# Reading a minibinder's interface with a BFN domain protein, swap by swap

The target, a BFN domain-containing protein from Bacteroidota: MSEKIQLNIIGLTTGHSQKNSYTLILGEVEGDLKLPVVIGSYEAQSIALVIEGLKPQRPLTHDLMFDLIEKYDVVLKEVVIDNLVEGVFYAKLITEREGITFDIDSRTSDAIALALRANCPIYTYKNILDDAGIIYEKEVSEPEAPQHKKESKPKSSKNDLSTLSIEKLNLELEKAIQVEDYDKAALIRDEINKRV

The starting 78-residue minibinder: EEKISAEKASDYLMEKVKDDPLLQYFVTVIFNLLADEGIEEIDLKEFKKILSNFKGKSFHEQVKIFINAFKEFIRLNQ

The predicted pose of the binder on its target:
């Protein structure tokens, strides 16, 4: 069994591949290697919402899964990216309930989405980093959270947010999240928060 | 100065690695990162270097070729 290495989330790509795939970049906490993980757009949205501190009006799937975990007194202790087989990453949720530990198989994207909600550590093994890790940061570029600025002409209602009802603001928030316009979503969230 | 679209280069490389899911993963990652950097075209000479250096190499050597090419594509498009 290889050495366990803790990772943090560096960011998501802002690009749009033809397969609606995103690359989640995880980095060694105490090192320079980055572990890129290809994930789907729905999982990318779930992860991006937590990174950006955005809360949709209704719980999404990972919100619901985490609520169920907590409601039934399960503790998500950690997640481990524990295998890479033919280009597919495998992960495990390390859970505990009533003193009993269960390892639950998971896609890496789902494991990370839950780990973010649980604020638990994310690990992988050194052999996986040796196989799939890359170094490209400081001298080349630094990926960020998916704050993509689509050059949509914005004359969409700069100050108009202040004129919208709270119900309309929530609708616009969901629309912005759906098209992955997280800059607009953050503006709408800020307007909603002003009306507490 | 000849260029190839990143999309066409990606399609070509995916065909070359169609029997190797792990290399398919690296091609996907590399071209997603190039797109994130706003790079839509790459230098044809550097692309041809990938092709000439790739065949006959071990998996780990092929991964290094992709990573080095990615760094060079970034450098040439600064």
């Amino acid at each position: 069994m290889s050495e366990k290495i803790q990772l943090n989330i560096i960011g998501l790509t802002t690009g749009h591949s033809q397969k609606n795939s995103y690359t989640l970049i995880l980095g060694e906490v105490e090192g320079d290697l980055k572990l890129p993980v290809v994930i789907g757009s729905y999982e990318a949205q779930s992860i991006a919402l937590v990174i950006e501190g955005l809360k949709p009006q209704r719980p999404l799937t990972h919100d619901l899964m985490f609520d169920l975990i907590e409601k039934y007194d399960v503790v998500l202790k950690e997640v481990v990216i524990d295998n890479l087989v033919e280009g597919v990453f495998y992960a495990k949720l390390i859970t505990e309930r009533e003193g009993i530990t269960f390892d639950i198989d998971s896609r890496t994207s789902d494991a990370i989405a839950l780990a973010l909600r649980a604020n638990c550590p994310i690990y992988t093994y050194k052999n996986i980093l040796d196989d799939a890790g890359i170094i490209y940061e400081k001298e080349v570029s630094e990926p960020e959270a998916p704050q993509h600025k689509k050059e949509s002409k914005p004359k969409s209602s700069k100050n108009d947010l202040s004129t919208l009802s709270i119900e309309k603001l929530n609708l616009e928030l969901e629309k912005a999240i759906q098209v992955e316009d997280y800059d607009k979503a953050a503006l709408i969230r800020d307007e909603i928060n002003k009306r507490v | 100065e000849e260029k190839i679209s990143a999309e066409k280069a990606s399609d070509y490389l995916m065909e070359k690695v169609k029997d190797d899911p792990l290399l398919q993963y690296f091609v996907t990652v590399i071209f997603n990162l190039l797109a994130d950097e706003g790079i839509e075209e790459i230098d044809l000479k550097e692309f041809k270097k990938i092709l000439s250096n790739f065949k006959g190499k071990s998996f780990h050597e092929q991964v290094k070729i992709f990573i080095n090419a990615f760094k060079e594509f970034i450098r040439l498009n600064q």

The target's site combines a largely hydrophobic strand surface (P36, V38, F89), polar groups at T13, T14 and T23, and a helix-to-loop stretch from D130 to Y136. The binder lays helix 2 across the strands, with helix 4 beside that stretch. All structures and binding changes here are computational predictions rather than observations.

## Y25E + V29A + L33Q + D36P

Problem: Binder Y25 hydrogen-bonds to the target's P36 backbone and packs against P36, V38 and F89. V29 touches target P36, L33 touches target Y136, and D36 hydrogen-bonds to target T14. What does replacing all four do?

Solution: Predicted affinity is much lower than the start's, with no reliable pose. Lost hydrophobic surface and a proline in helix 2 are both plausible causes.

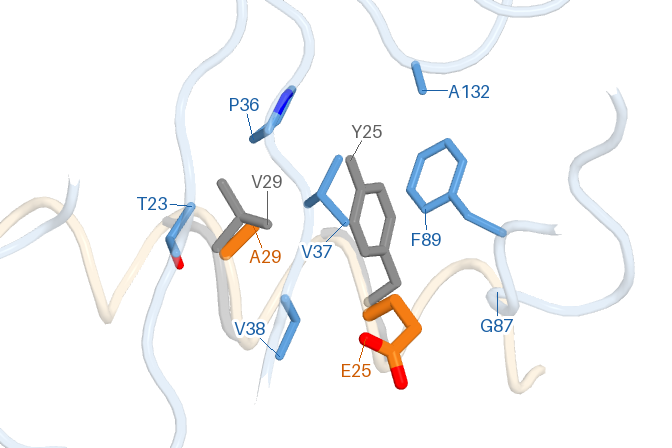
Y25E + V29A near target P36, V38 and F89, overlaid on the earlier pose, with old side chains gray, new ones orange and target residues blue. Throughout, dashed lines are the polar contacts of just the one model drawn; the text counts only contacts that most of the models share.

## V29P + N32S + F70K + K71G

Problem: Binder V29 rests on target P36, N32 hydrogen-bonds to target T23, F70 packs against target Y136, and K71 grazes target I135. How do these swaps fare?

Solution: The predicted effect is strongly negative, and the placement is uncertain. Proline and glycine may weaken the helices, while serine may fall short of target T23.

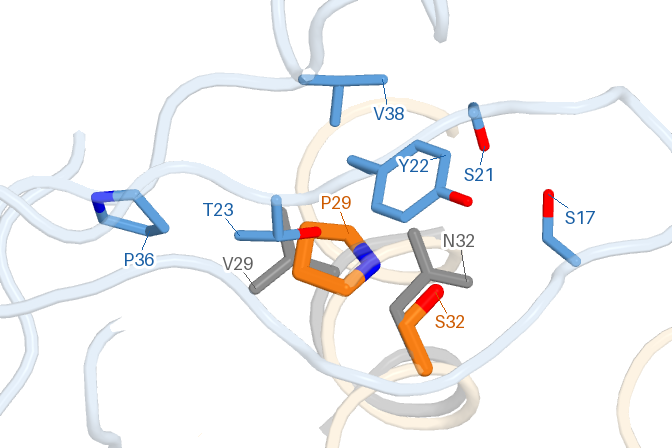
N32S + V29P near target T23 and P36, overlaid on the earlier pose.

## P21I + F26M + N32D + I67V

Problem: Binder P21, F26 and I67 pack against the target's E86, A132 and I134, respectively, and N32 bonds to target T23. What follows from these changes?

Solution: Predicted affinity falls sharply, leaving no trustworthy pose. Aspartate lacks asparagine's hydrogen-bond donor, which could matter, but the swaps cannot be separated.

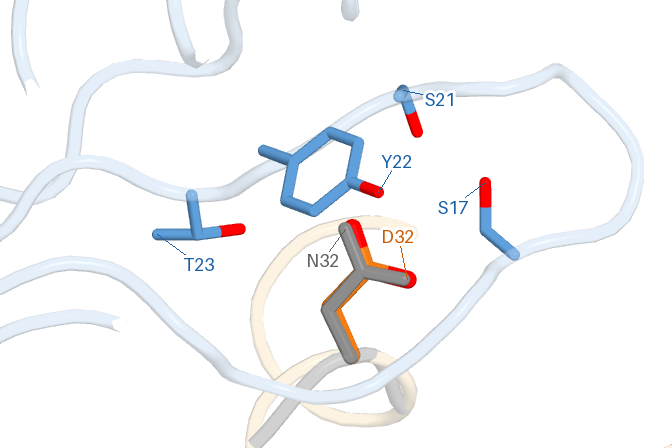
N32D near target S21 and T23, overlaid on the earlier pose.

## L33R + D36N + E37T + F70H

Problem: Binder L33 and F70 both lean on target Y136, D36 engages target T13 and T14, and E37 has no steady partner. What happens with this set?

Solution: Predicted affinity is lower, and the binding mode is unresolved. Polar replacements may suit the target's tyrosine ring less well.

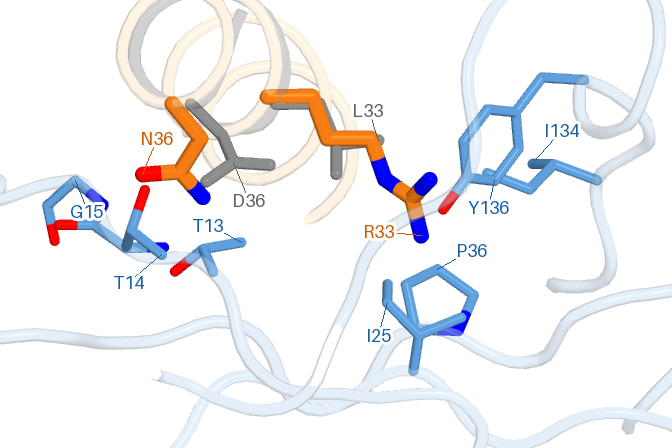
L33R + D36N near target T14 and Y136, overlaid on the earlier pose.

## E7Q + M14W + H60Y + I67R

Problem: Binder E7 brushes target Q18, M14 has no steady contact, H60 hydrogen-bonds to target D131, and I67 packs against target I134. How does this variant compare?

Solution: The predicted effect is negative, with no dependable pose. Arginine may be a poor neighbor for target I134, or tryptophan may crowd the binder's fold.

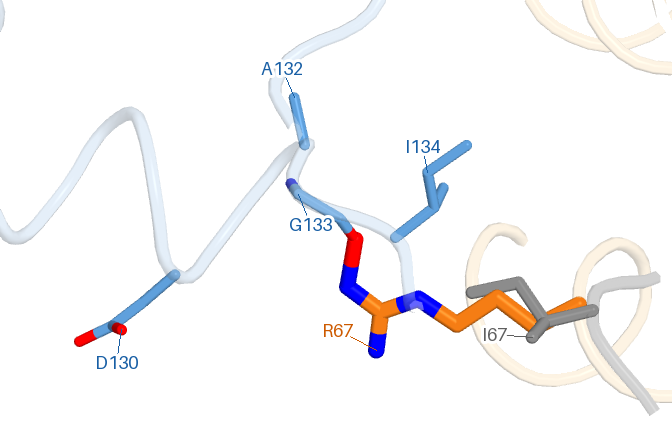
I67R near target D130 and I134.

## E37K

Problem: Binder E37, on helix 2, holds no steady contact with the target. What does reversing its charge do?

Solution: Predicted affinity is much higher, making this the best design so far. K37 forms a salt bridge with target E139, so attraction probably replaces repulsion.

The pose also shifts. Binder D36 gains a hydrogen bond to target Y136, N53 pairs backbones with target I135, and F54 packs against target I134. Binder F26 and F70 leave target A132 and Y136.

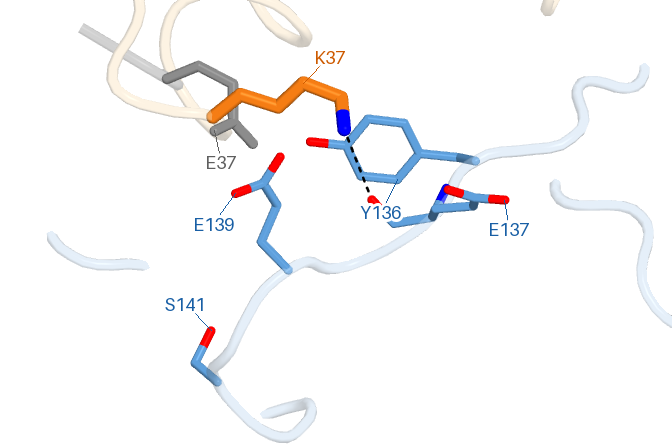
E37K near target Y136 and E139.

## D11N + Y25F + F31L + S58G

Problem: In the E37K design, binder Y25 bonds to the target's P36 backbone and S58 to target D131. F31 grazes target G15, and D11 has no steady partner. What do these swaps bring?

Solution: Predicted affinity drops steeply. F25 still packs against target V38, G87 and F89 but loses P36, while G58 only skims target D131. The missing hydroxyls are likely contributors, though neither is tested alone.

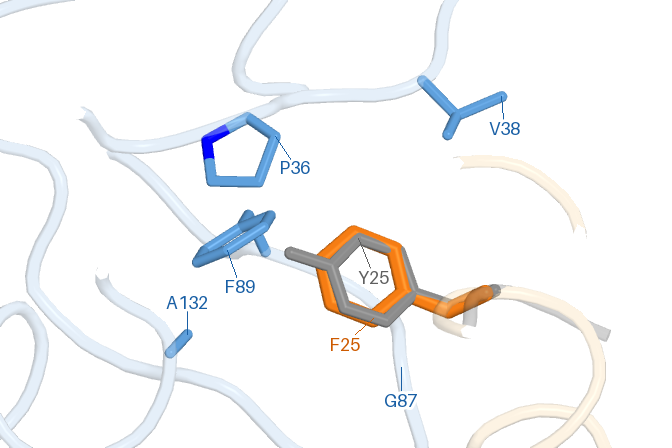
Y25F near target P36, V38 and F89.

## K55V

Problem: Binder K55, in a loop, pairs backbones with target G133 and packs against target I135. How does valine do here?

Solution: The predicted effect is strongly negative, and no convincing pose emerges. Valine has the same backbone bonding groups, so the contacts do not explain the loss.

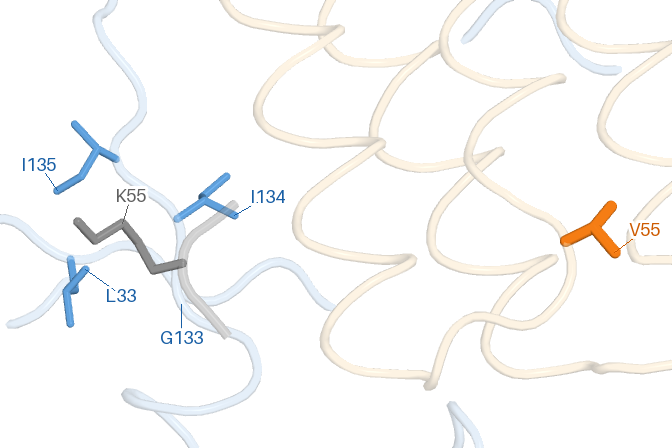
K55V near target G133 and I135, overlaid on the earlier pose.

## A35L + E40Q + K57V + S58E

Problem: Binder A35 sits against target G15, K57 and S58 hydrogen-bond to target D131, and E40 has no steady contact. What changes with this group?

Solution: Predicted affinity is lower. L35 reaches target H16 and S17, but positions 57 and 58 release target D131, and Y25 stops packing against target P36. Glutamate at 58 may be repelled by the aspartate.

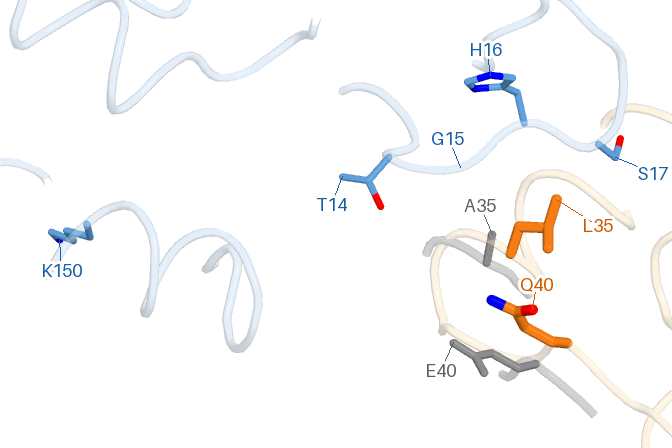
A35L + E40Q near target G15, H16 and S17.

## A35G + K37E + K45D + K48L

Problem: Binder A35 touches target G15, and K37 pairs with target E139. K45 and K48 have no steady contacts. What is the combined effect?

Solution: Predicted affinity is far lower, without a reliable pose. Undoing E37K probably contributes, and the added negative charge may suit this acidic region poorly.

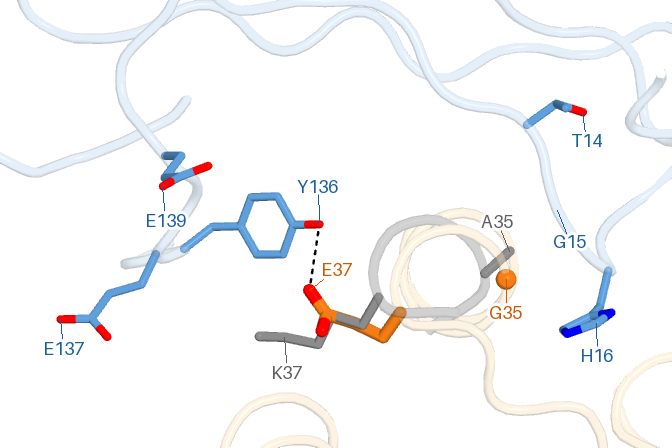
K37E + A35G near target G15 and E139.

## V63K

Problem: Binder V63, on helix 4, makes no steady target contact. What does a long, charged side chain do there?

Solution: The predicted effect is strongly negative, even though K63 hydrogen-bonds to the target's backbone at D130, D131 and G133. The pose shifts, restoring the starting contacts of binder F26, I67 and F70. Meanwhile L22 loses target E86, Y25 loses target G87, and D36 loses its bond to target Y136. The new bonds may not repay that displacement or the cost of burying a charge.

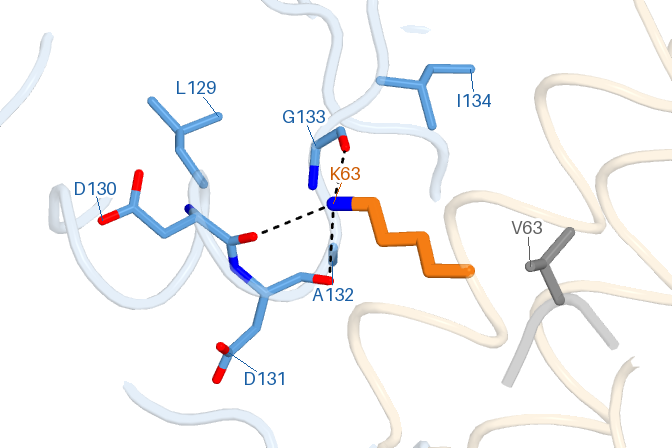
V63K near target D130, D131 and G133, with the old binder overlaid on the new pose.

## L22S

Problem: Binder L22 packs against target E86. How does a small polar residue compare?

Solution: Predicted affinity is lower. S22 still touches target E86, while binder A35 loses target G15. Serine's smaller surface may cost some packing in this background.

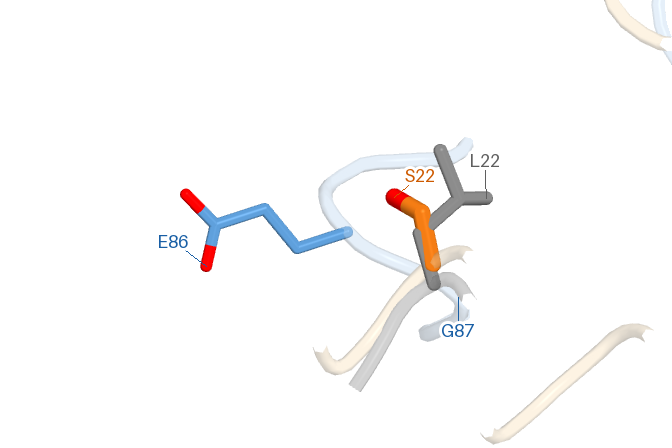
L22S near target E86 and G87.

## N32L

Problem: Binder N32 packs against target T14 and T23 and hydrogen-bonds to T23 and the target's G15 backbone. What does a similarly sized hydrophobic residue do?

Solution: Predicted affinity is much lower, and the pose becomes uncertain. Leucine cannot make those bonds, so the amide probably matters. Serine and aspartate also appeared in poorer variants, though alongside other swaps.

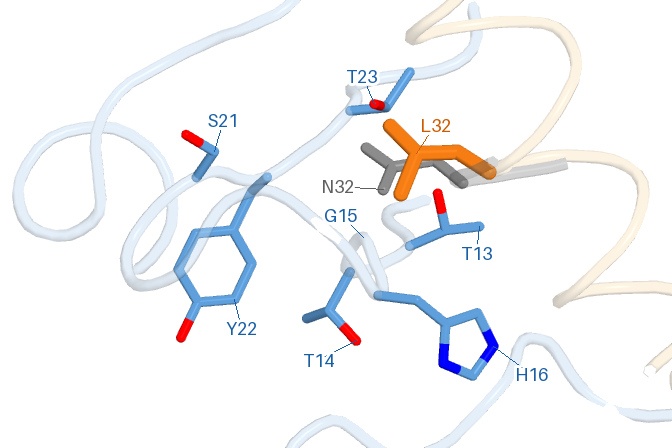
N32L near target T14, G15 and T23.

## S10Y + L22S + H60K + I67V

Problem: Binder S10 brushes target S17, and L22 touches target E86. H60 and I67 have no steady contacts in the current pose. How do these swaps work together?

Solution: The predicted effect is positive, and all four join E37K in the best design so far. Y10 packs against target K19, and D36 gains a backbone bond with target T14, although Y25 and A35 stop packing against target P36 and G15. S22 stays on target E86, while K60 and V67 have no steady partners.

Tyrosine's reach may help, but no swap can take sole credit. L22S was unfavorable alone, so its companions either offset it or change its effect.

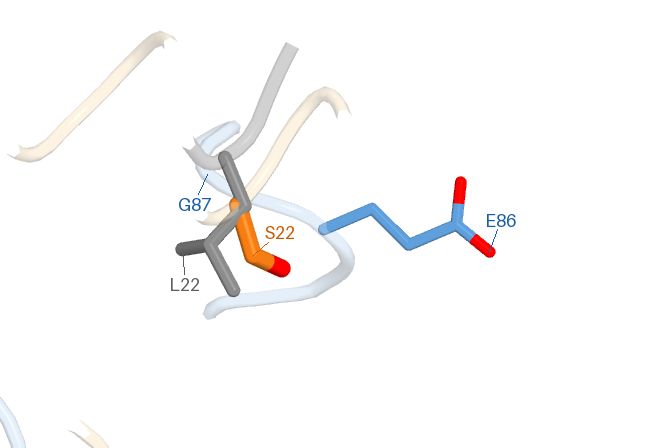
L22S near target E86 and G87.

## D36N + E40H + K49H + S58R

Problem: Binder D36 now hydrogen-bonds to target T14 and Y136 and forms a salt bridge with target K138. E40 bonds to target H16, S58 bonds to target D131, and K49 has no steady partner. What do the replacements do?

Solution: Predicted affinity falls a long way. N36 keeps target T13 and a bond to the T14 backbone but loses Y136 and K138, and H40 loses target H16. Salt bridges appear from R58 to target D131 and from K37 to target E139, but apparently cannot make up for the lost acidic side chains.

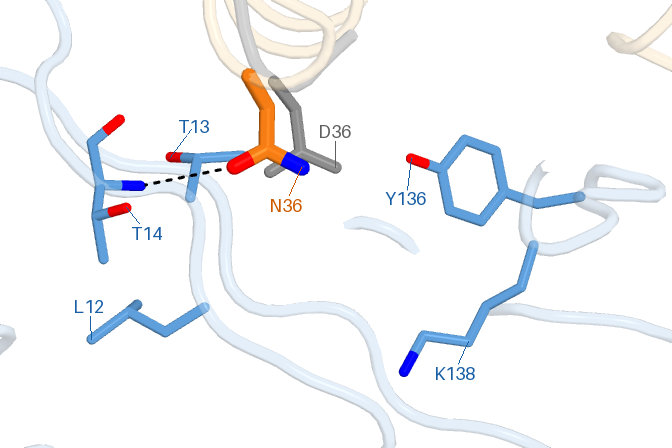
D36N near target T14, Y136 and K138.

## F31L

Problem: Binder F31 has no steady target contact. Does trading its ring for leucine matter?

Solution: Predicted affinity is about the same, and the swap is not kept. L31 also stays clear of the target, but the pose shifts. Binder Y25, V29 and F59 gain packing against target P36, T23 and L84, while P21 leaves target E86 and D36 loses its bonds to the target's T14 backbone. These changes may cancel out.

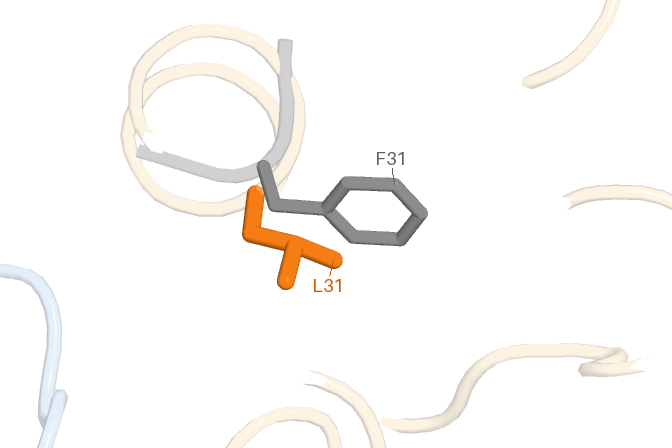
F31L, with no target residue close enough to draw.

## E7N + P21N + Y25L + N53L

Problem: Binder E7 touches target Q18, and P21 touches target E86. Y25 bonds to the target's P36 backbone and covers V38, G87 and F89, while N53 pairs backbones with target I135. How does this set fare?

Solution: The predicted effect is strongly negative. L25 loses target P36 and F89, N7 loses target Q18, L53 keeps only its backbone bond, and D36 loses target K138. New bonds from N21 to target E86, and from binder 56–58 to the target's D130–G133 stretch, do not compensate. Losing tyrosine's ring and hydroxyl is a plausible cause, though not isolated.

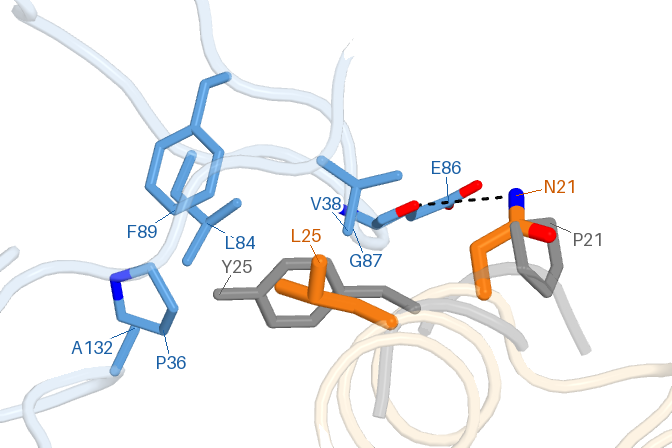
Y25L + P21N near target P36, E86 and F89.

## K55T

Problem: Binder K55 still pairs backbones with target G133 and rests on target I135. What does threonine do here?

Solution: Predicted affinity is essentially unchanged, so K55 stays. T55 only grazes the target, and S58 loses its side-chain bond to target D131. However, binder G56, K57 and S58 gain backbone bonds with target G133, D130 and D131. Threonine is branched like valine, so polarity rather than shape may explain why this loop tolerates it better.

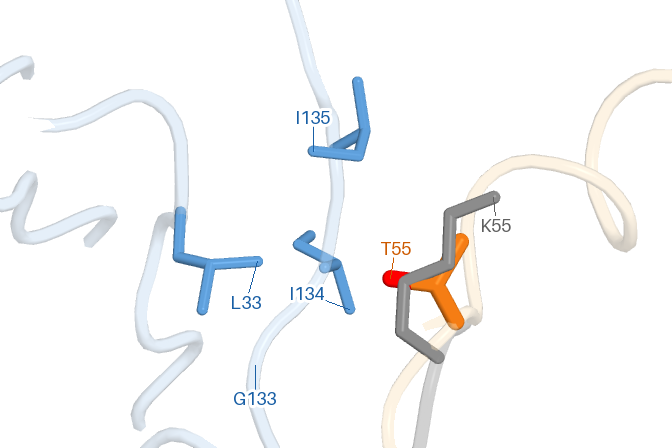
K55T near target G133 and I135.

## What this target wants from a binder

The best design overall carries S10Y + L22S + E37K + H60K + I67V. Its predicted affinity is much higher than the start's, and its interface is confidently modelled.

Final sequence: EEKISAEKAYDYLMEKVKDDPSLQYFVTVIFNLLADKGIEEIDLKEFKKILSNFKGKSFKEQVKIFVNAFKEFIRLNQ

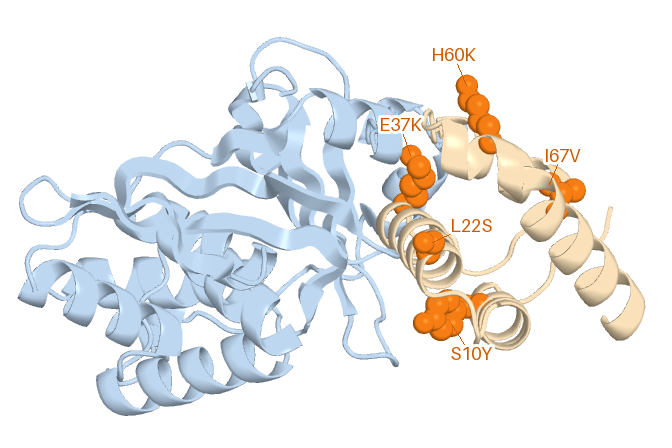
The final complex, with the target pale blue, the binder pale orange and side chains that differ from the start as orange spheres.

The predictions favor an interface built on binder helix 2. Tyrosine at 25 supplies a ring for target V38 and F89 and a hydroxyl for the P36 backbone. Hydrophobic V29 and L33 cover target P36 and Y136. Asparagine at 32 bonds to target T23, and aspartate at 36 links target T14, Y136 and K138. Lysine at 37 is the clearest single gain, although in the final model it packs against target Y136 without a steady bridge to E139.

At the edges, the predictions favor backbone pairing from binder 53 and 55 to target I135 and G133, with F54 against target I134, a polar residue at 55, and serine at 58 for target D131. Binder Y10 and E40 add contacts with target K19 and H16.

Taken singly, leucine at 32, glutamate at 37, valine at 55, lysine at 63 and serine at 22 are all disfavored, though the last succeeds in combination. Grouped swaps also argue, less directly, against replacing Y25 or D36 and against proline in the middle or end of helix 2. Extra hydrogen bonds or salt bridges do not ensure higher predicted affinity when they come at the expense of these central contacts.